A nanobody against an archaeal 5'-deoxynucleotidase

An isoleucine near the end of a helix marks this site on a 5'-deoxynucleotidase from the TACK group of archaea. Side chains from both CDR2 and CDR3 of the starting nanobody gather around it.

Target sequence: MCIYLSKGFRICARFAVPNHLESLVKLWQYAAQLKAEERRGWKRLGLTRVESVADHSFGLAMLAWLEAERRKYDVGMVLKLALIHDLEEAITGDLTPADKRILGAPEVHRARRRAMDELIQNLPSNLRGSYRRLWTDLRLLRTKEALLVHELDKLEMAFQAARVGRRVGRTRVQGFFQSAAREIRDPELSRVLNQIAS

Starting nanobody: EVQLLESGGGLVQPGGSLRLSCAASGFTVSDYIMSWVRQAPGKGPEWVSGIRKGGGLTYYADSVKGRFTISRDNSKNTLYLQMNSLRAEDTAVYYCARDLMMYSPAAAEYRGQGTLVTVSS

The predicted pose of the binder on its target:
Amino acid sequence: MCIYLSKGFRICARFAVPNHLESLVKLWQYAAQLKAEERRGWKRLGLTRVESVADHSFGLAMLAWLEAERRKYDVGMVLKLALIHDLEEAITGDLTPADKRILGAPEVHRARRRAMDELIQNLPSNLRGSYRRLWTDLRLLRTKEALLVHELDKLEMAFQAARVGRRVGRTRVQGFFQSAAREIRDPELSRVLNQIAS
Amino acid sequence: EVQLLESGGGLVQPGGSLRLSCAASGFTVSDYIMSWVRQAPGKGPEWVSGIRKGGGLTYYADSVKGRFTISRDNSKNTLYLQMNSLRAEDTAVYYCARDLMMYSPAAAEYRGQGTLVTVSS
Repeated sequence: MCIYLSKGFRICARFAVPNHLESLVKLWQYAAQLKAEERRGWKRLGLTRVESVADHSFGLAMLAWLEAERRKYDVGMVLKLALIHDLEEAITGDLTPADKRILGAPEVHRARRRAMDELIQNLPSNLRGSYRRLWTDLRLLRTKEALLVHELDKLEMAFQAARVGRRVGRTRVQGFFQSAAREIRDPELSRVLNQIAS
Repeated sequence: EVQLLESGGGLVQPGGSLRLSCAASGFTVSDYIMSWVRQAPGKGPEWVSGIRKGGGLTYYADSVKGRFTISRDNSKNTLYLQMNSLRAEDTAVYYCARDLMMYSPAAAEYRGQGTLVTVSS
């Protein structure tokens, strides 16, 4: 296994990493892959430089932290949910809504679940259950924290769509606003979305 | 113009080995997720293995993990599947594909005719 450092420098699996640090190194490899995973929705608009899935996840975490504090939700859980919400895309790749519609929800869910299972096997055994639970709770919207993160995920996308729309024209990003409007039920978040989309 | 040409299939005894090749043209294989997908007679397609764009991390279906190895040669724009310890249930037509989503045969773009692997005593 090679760890890629900047400036062309790398460390390959010739050195012994203590067992308790192997999970740290492997988790970082998935984070690094996510930093390189372009958000395909923006790329399809003809942009040559677009945010990564990791960039989106950071934006989501910032919004989620703020809203969790305001709502007195479990901030730790909300931050964890935001950070892992698309982590499996380091393996599967990113899909647009059009791709998901063609493939069908069961196929996408199966592939994402399989990727998350593969990723989790690289974690310390005592943490695998909690990561799987958090990811499952988010996918199934089983908690108020998961629902909040889900809606903020769509709102974060809408903020980015407004920024992208200034470069490519507002009409070309209307689908992103419409998609977010279908998913956001919270009245306060809906008001913010309406101002972004107006 | 996007073309994928599979080769290397054949008849082999259980426990044997084969190496499949997929020559690609019209695109650069290292820019995409590339997959091997197989279809046994009377069955639906089964995703077998995939390789990530860029750094080339590899993933496998549980049924082939430890026996099969996916690789690519970027200088030849060619994808490979080394198949060892072959079993009768590995009998299928094998396709290489440009893929949108790791683990998914439905996301795979098929352009070739595939190559038949028959594992039989």

All structures and binding effects here are computed, and none is measured. Numbering runs sequentially along each chain and follows no antibody scheme. Each mutant is made from, and compared with, the current lead, initially the starting nanobody.

1. The binder receives threonine in place of Met101 and lysine in place of Tyr103, both in CDR3. The methionine touches target Leu95, Leu103, Glu107, Val108 and Ala111; the tyrosine, Ile91, Ala111, Arg114 and Ala115. With both substitutions, predicted binding is far weaker. No reliable pose emerges. Lost nonpolar packing is a plausible cause, though neither substitution can be singled out.

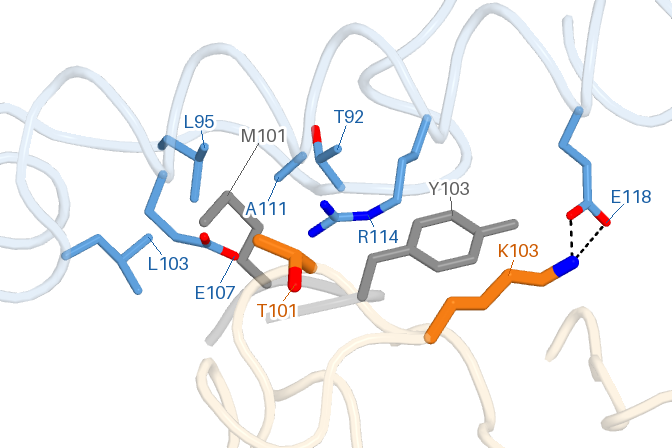
Threonine 101 and lysine 103 near target Leu95, Ala111 and Arg114, with old side chains gray, new ones orange and target residues blue. In every panel, a dashed line is a polar contact in that particular model; the text follows the consensus of the predictions, so the two can differ.

2. Tyrosine takes the place of CDR2 Leu57, which rests against target Gln33. Introduced into this binder, it improves predicted binding. The ring keeps Gln33 and reaches target Tyr4 and Gln29, probably burying more surface in this setting. This mutant becomes the current lead.

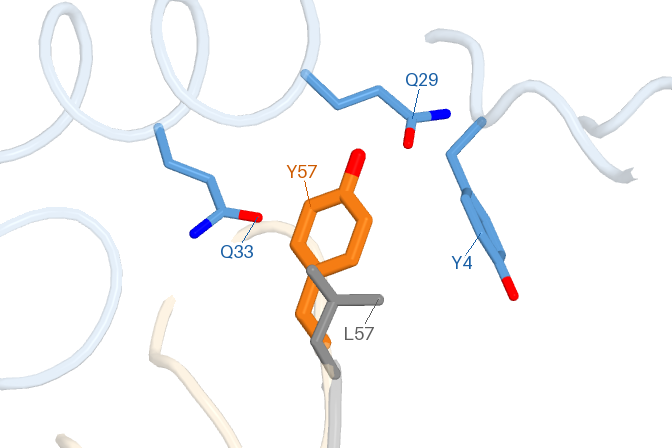
Tyrosine in place of Leu57, beside target Tyr4, Gln29 and Gln33.

3. Tryptophan replaces CDR2 Lys53, the salt-bridge partner of target Glu37. The mutant shows greatly reduced binding in the model. Its placement is uncertain, but a bulky neutral ring cannot preserve the charge pair, which may explain the loss.

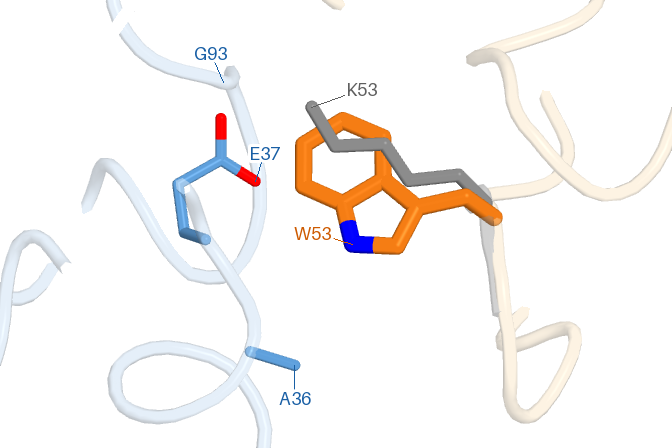
Tryptophan in place of Lys53, overlaid on the earlier pose near target Ala36 and Glu37.

4. Glutamine replaces binder Tyr103, which lies against target Ile91 and the helix bearing Ala111, Arg114 and Ala115. According to the model, this likely diminishes binding sharply. No dependable pose results; a flexible amide probably covers this surface less well than a broad ring.

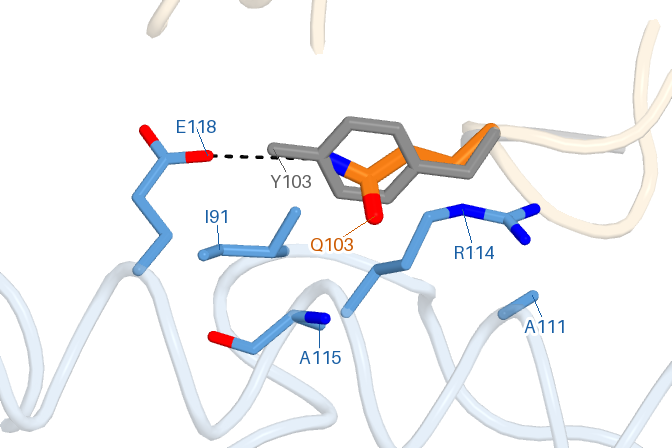
Glutamine in place of Tyr103, near target Ile91, Arg114 and Ala115.

5. Leucine takes the place of CDR3 Ala107, which touches target Leu103. For the modelled complex, this is an affinity-reducing change. The new contacts are unresolved, though there may be little room for more than a methyl group.

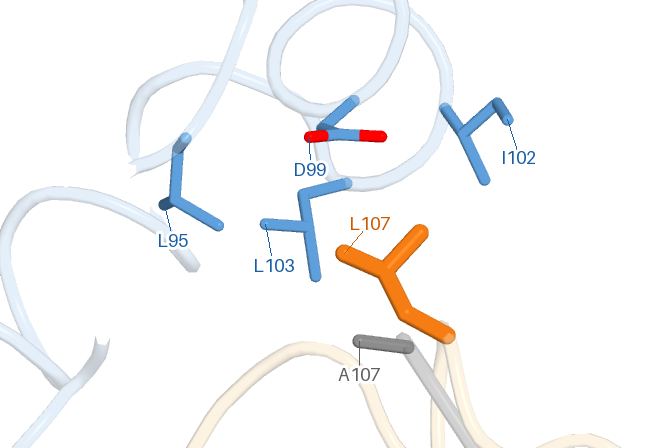
Leucine in place of Ala107, near target Leu95, Asp99 and Leu103.

6. Valine replaces the neighboring binder Ala106, which rests on target Glu107. With valine present, predicted binding is weaker than for the current lead. No pose is trustworthy, so crowding by the branched side chain remains a conjecture.

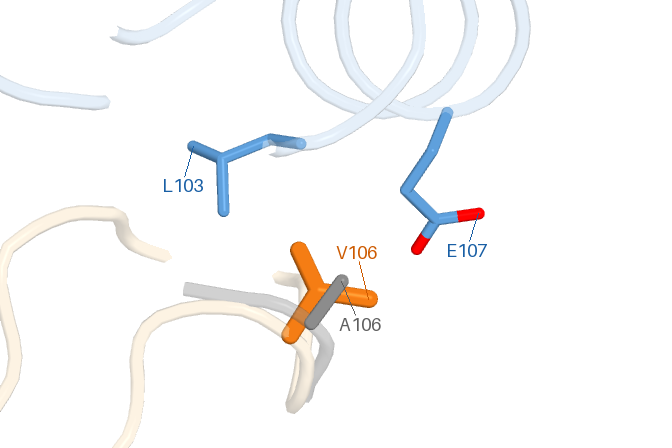
Valine in place of Ala106, beside target Leu103 and Glu107.

7. Histidine replaces binder Tyr103, the ring against target Ile91, Ala111, Arg114 and Ala115. In this binder, it is predicted to impair binding severely. The complex is poorly defined. As with glutamine, a smaller, more polar side chain seems inadequate, even an aromatic one.

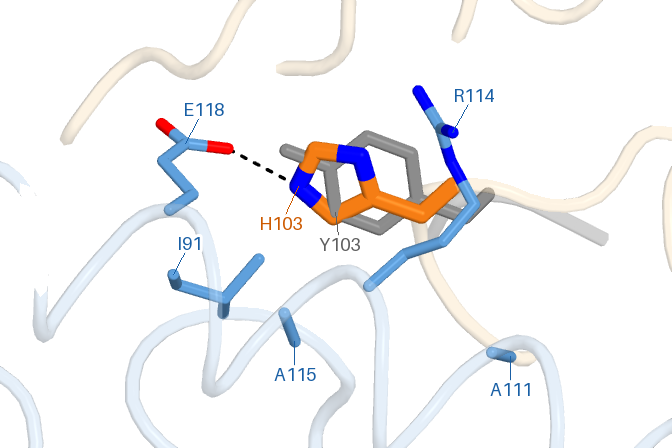
Histidine in place of Tyr103, near target Ile91, Ala111 and Arg114.

8. Histidine takes the place of CDR3 Met102, which contacts target Ile91 and Thr92 and shares a main-chain hydrogen bond with the latter. The mutant shows much poorer computed binding. It has no reliable placement; a rigid polar ring may disturb both the packing and the backbone pairing.

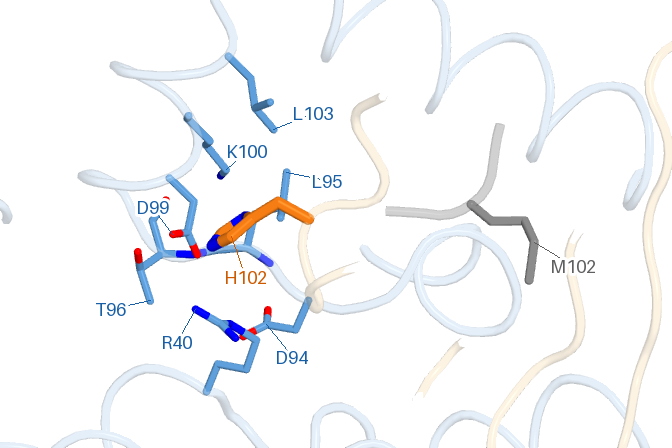
Histidine in place of Met102, overlaid on the earlier pose near target Arg40, Leu95 and Asp99.

9. Histidine replaces binder Met101, which in the current lead lies among target Leu95, Val108 and Ala111. From what the model says, this likely weakens binding greatly. The new contacts are uncertain, but these aliphatic neighbors presumably offer little compensation for stripping water from an imidazole.

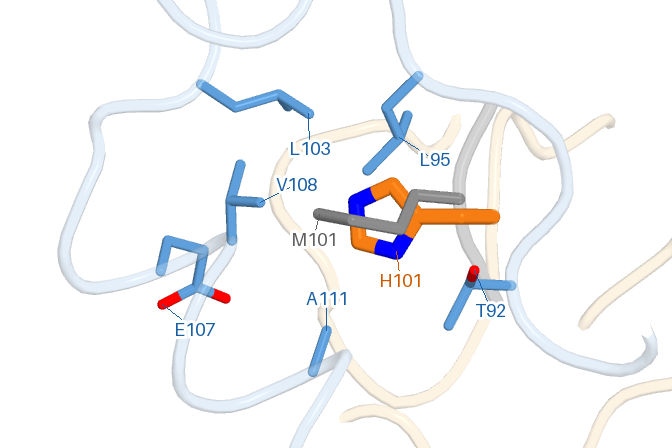
Histidine in place of Met101, among target Leu95, Val108 and Ala111.

10. Tyrosine replaces CDR2 Arg52, which forms a salt bridge with target Glu37, hydrogen-bonds to the Ala90 backbone and touches Ile91. In the computed complex, this change strongly reduces affinity. No convincing pose appears. The stiff ring may fit poorly where arginine presents a donor to the target's main chain.

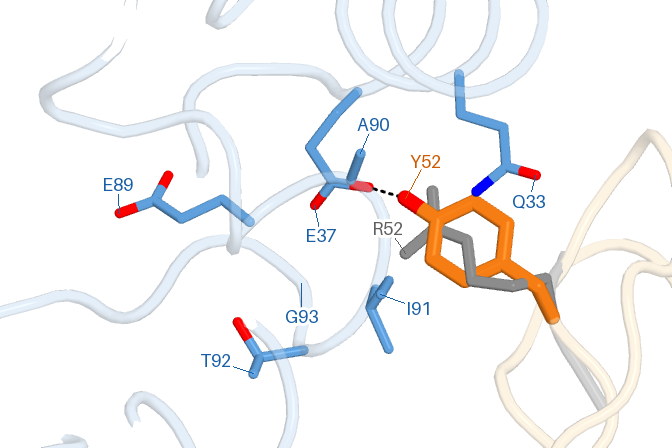
Tyrosine in place of Arg52, near target Glu37, Ala90 and Ile91.

11. Asparagine takes the place of CDR2 Tyr59, which leans on target Ile91 and Glu118. With this substitution, binding is expected to be far weaker. The geometry is unresolved, but the short amide probably cannot span the surface that the ring covers.

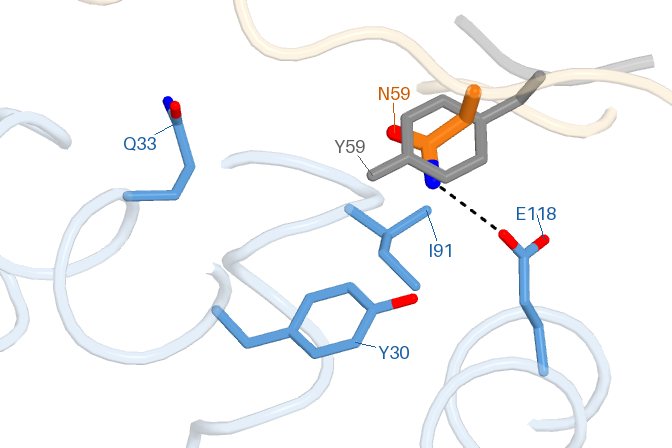
Asparagine in place of Tyr59, near target Ile91 and Glu118.

12. Leucine replaces CDR2 Gly55, which has no persistent contact with the target. Introduced here, it improves modelled binding. Leucine meets target Tyr4 and Ser6. In the binder's framework, Asp62 and Lys65 lose their respective salt bridges to target Arg114 and Glu118, while Lys65 also escapes the like charge of Arg114. The added packing may outweigh the lost bridges. This mutant becomes the current lead.

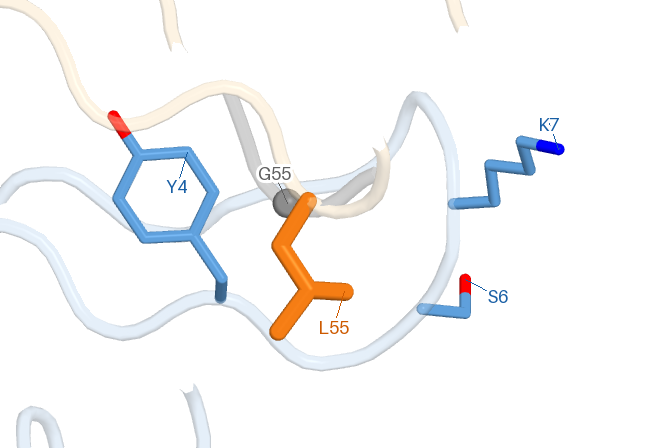
Leucine in place of Gly55, beside target Tyr4, Ser6 and Lys7.

13. Asparagine replaces CDR3 Ser104, which touches and hydrogen-bonds to target Glu107. The mutant shows reduced predicted binding. Asparagine only grazes target Leu103 and Glu107, and binder Met101 loses its contact with Glu107. The compact hydroxyl seems better placed to engage the glutamate.

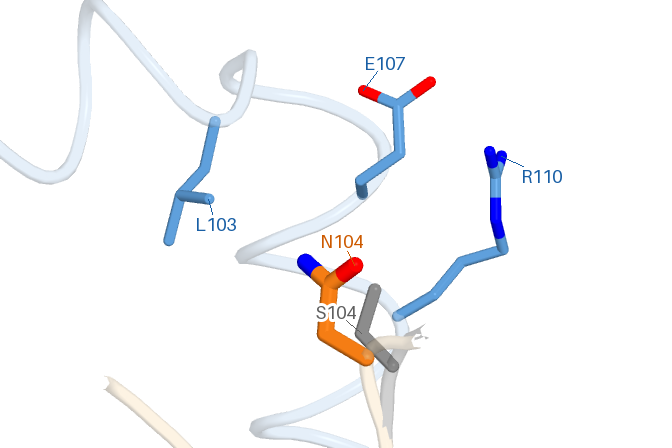
Asparagine in place of Ser104, near target Leu103, Glu107 and Arg110.

14. The binder receives asparagine in place of Arg52 and the original leucine in place of Tyr57. The arginine engages target Glu37, Ala90 and Ile91; the tyrosine, Tyr4, Gln29 and Gln33. According to the model, the pair likely enhances binding. Asn52 gives up the salt bridge but hydrogen-bonds to the backbone of target Ala90 and Ile91, while Leu57 meets target Tyr4, Gln29 and Tyr30. Binder Lys53 gains a backbone hydrogen bond with target Gln33, and binder Leu55 leaves Ser6. Smaller side chains may let CDR2 settle closer, but their separate effects are unknown. Both pass into the current lead.

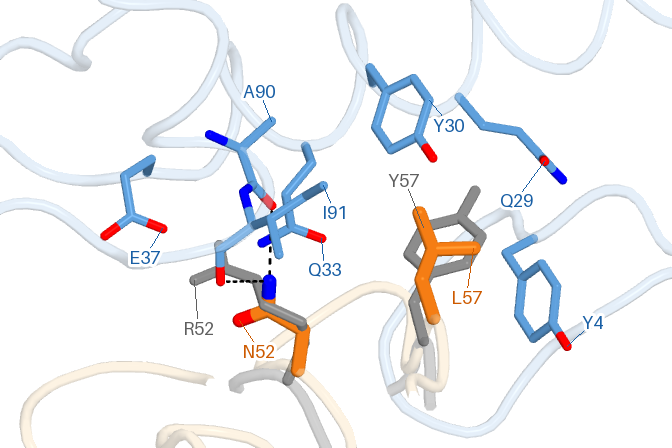
Asparagine in place of Arg52 and leucine in place of Tyr57, near target Tyr4, Tyr30, Ala90 and Ile91.

15. Isoleucine replaces binder Gly54, which brushes target Lys7, and aspartate replaces binder Met101, now among target Thr92, Leu95, Leu103, Glu107, Val108 and Ala111. For the modelled complex, the combination is strongly affinity-reducing. No reliable pose remains. Burying a carboxylate near Glu107 is probably costly, although the isoleucine may also contribute.

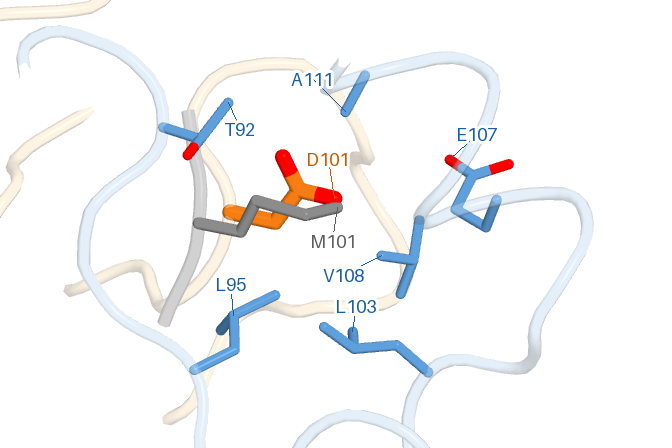
Aspartate in place of Met101, overlaid on the earlier pose near target Leu95, Leu103 and Glu107.

16. Isoleucine takes the place of binder Leu55, now against target Tyr4 and Ala32. With isoleucine present, predicted binding is about the same. It keeps Tyr4 and trades Ala32 for Ser6, suggesting that either isomer supplies comparable packing. The current lead retains leucine.

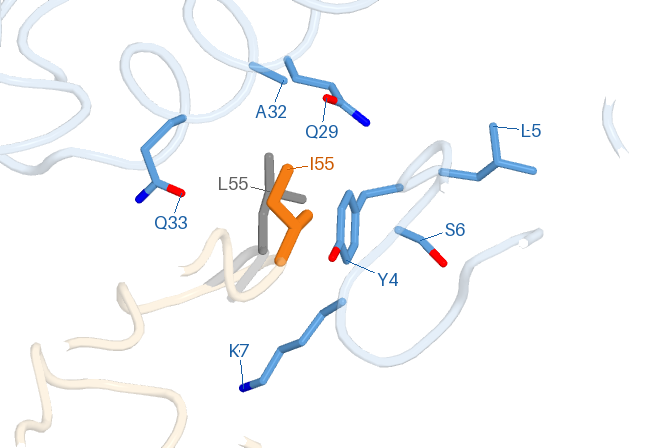
Isoleucine in place of Leu55, near target Tyr4, Ser6 and Ala32.

17. Phenylalanine replaces binder Met101 in the largely nonpolar patch around target Leu95, Leu103 and Val108. In this binder, it impairs computed binding. The ring adds target Gly93 and Arg112 but loses Glu107. In CDR2, Leu55 gains target Gln29 while Leu57 loses Tyr4, so accommodating the ring may shift the whole binder.

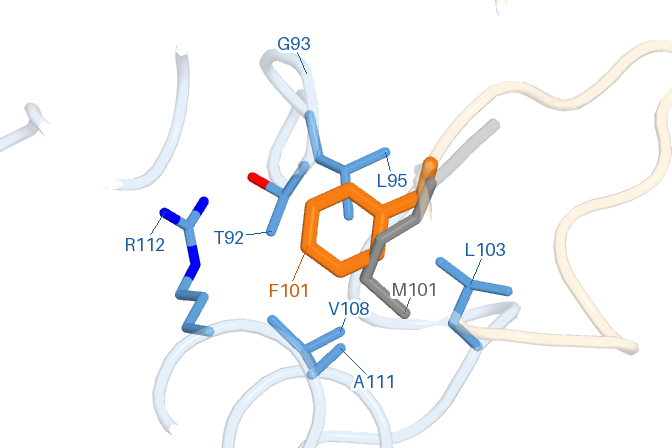
Phenylalanine in place of Met101, among target Gly93, Leu95, Val108 and Arg112.

18. Isoleucine replaces binder Met101 in that same patch. The mutant shows reduced binding in the model. It keeps target Thr92, Leu95, Leu103 and Ala111 but misses Glu107 and Val108, and binder Leu57 again loses target Tyr4. The branched chain apparently lacks methionine's reach.

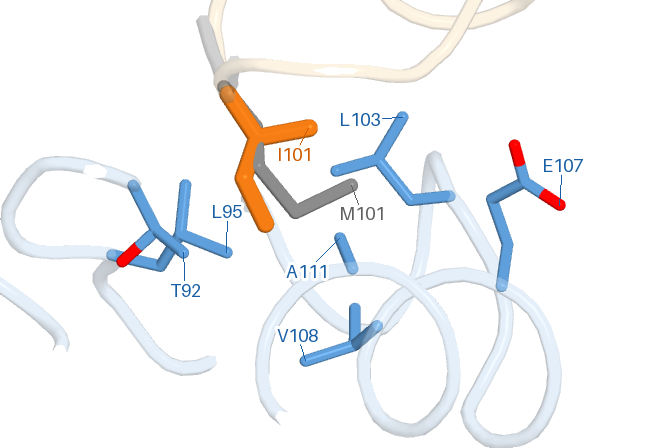
Isoleucine in place of Met101, among target Thr92, Leu95, Leu103 and Ala111.

The best design is mutant 14, predicted to bind far better than the starting nanobody, with a confidently modelled interface. It carries asparagine in place of Arg52 and leucine in place of Gly55, position 57 having returned to leucine.

Final nanobody: EVQLLESGGGLVQPGGSLRLSCAASGFTVSDYIMSWVRQAPGKGPEWVSGINKGLGLTYYADSVKGRFTISRDNSKNTLYLQMNSLRAEDTAVYYCARDLMMYSPAAAEYRGQGTLVTVSS

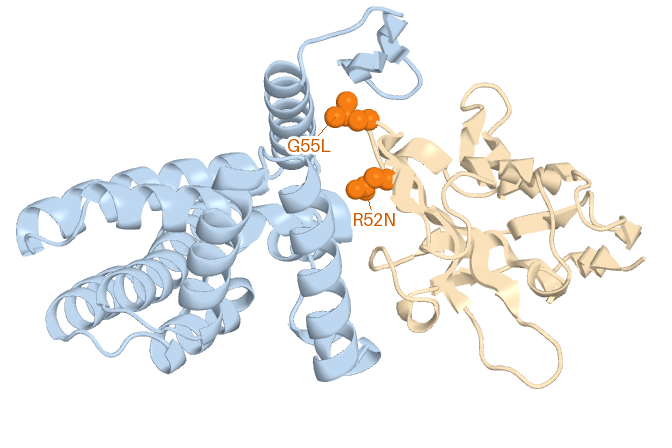
The final complex, with the target pale blue, the binder pale orange and the side chains that differ from the start as orange spheres.

In CDR3, the predictions favor closely fitted nonpolar packing. Long, flexible Met101 suits the patch around target Leu95 and Val108 better than a ring or a branched chain. Met102 and Tyr103, joined by Tyr59 of CDR2, surround target Ile91. Nearby, small residues are preferred: Ser104 to hydrogen-bond with target Glu107, and alanines at binder positions 106 and 107.

In CDR2, the predictions favor Lys53 opposite target Glu37, leucine or isoleucine at 55 against target Tyr4, and Asn52, accompanied by Leu57, bonding to the target's backbone. The framework salt bridges appear dispensable. The predictions argue against aromatic bulk at binder positions 52 and 53, larger side chains at 104, 106 and 107, and polar or charged replacements for the interface methionines and tyrosines.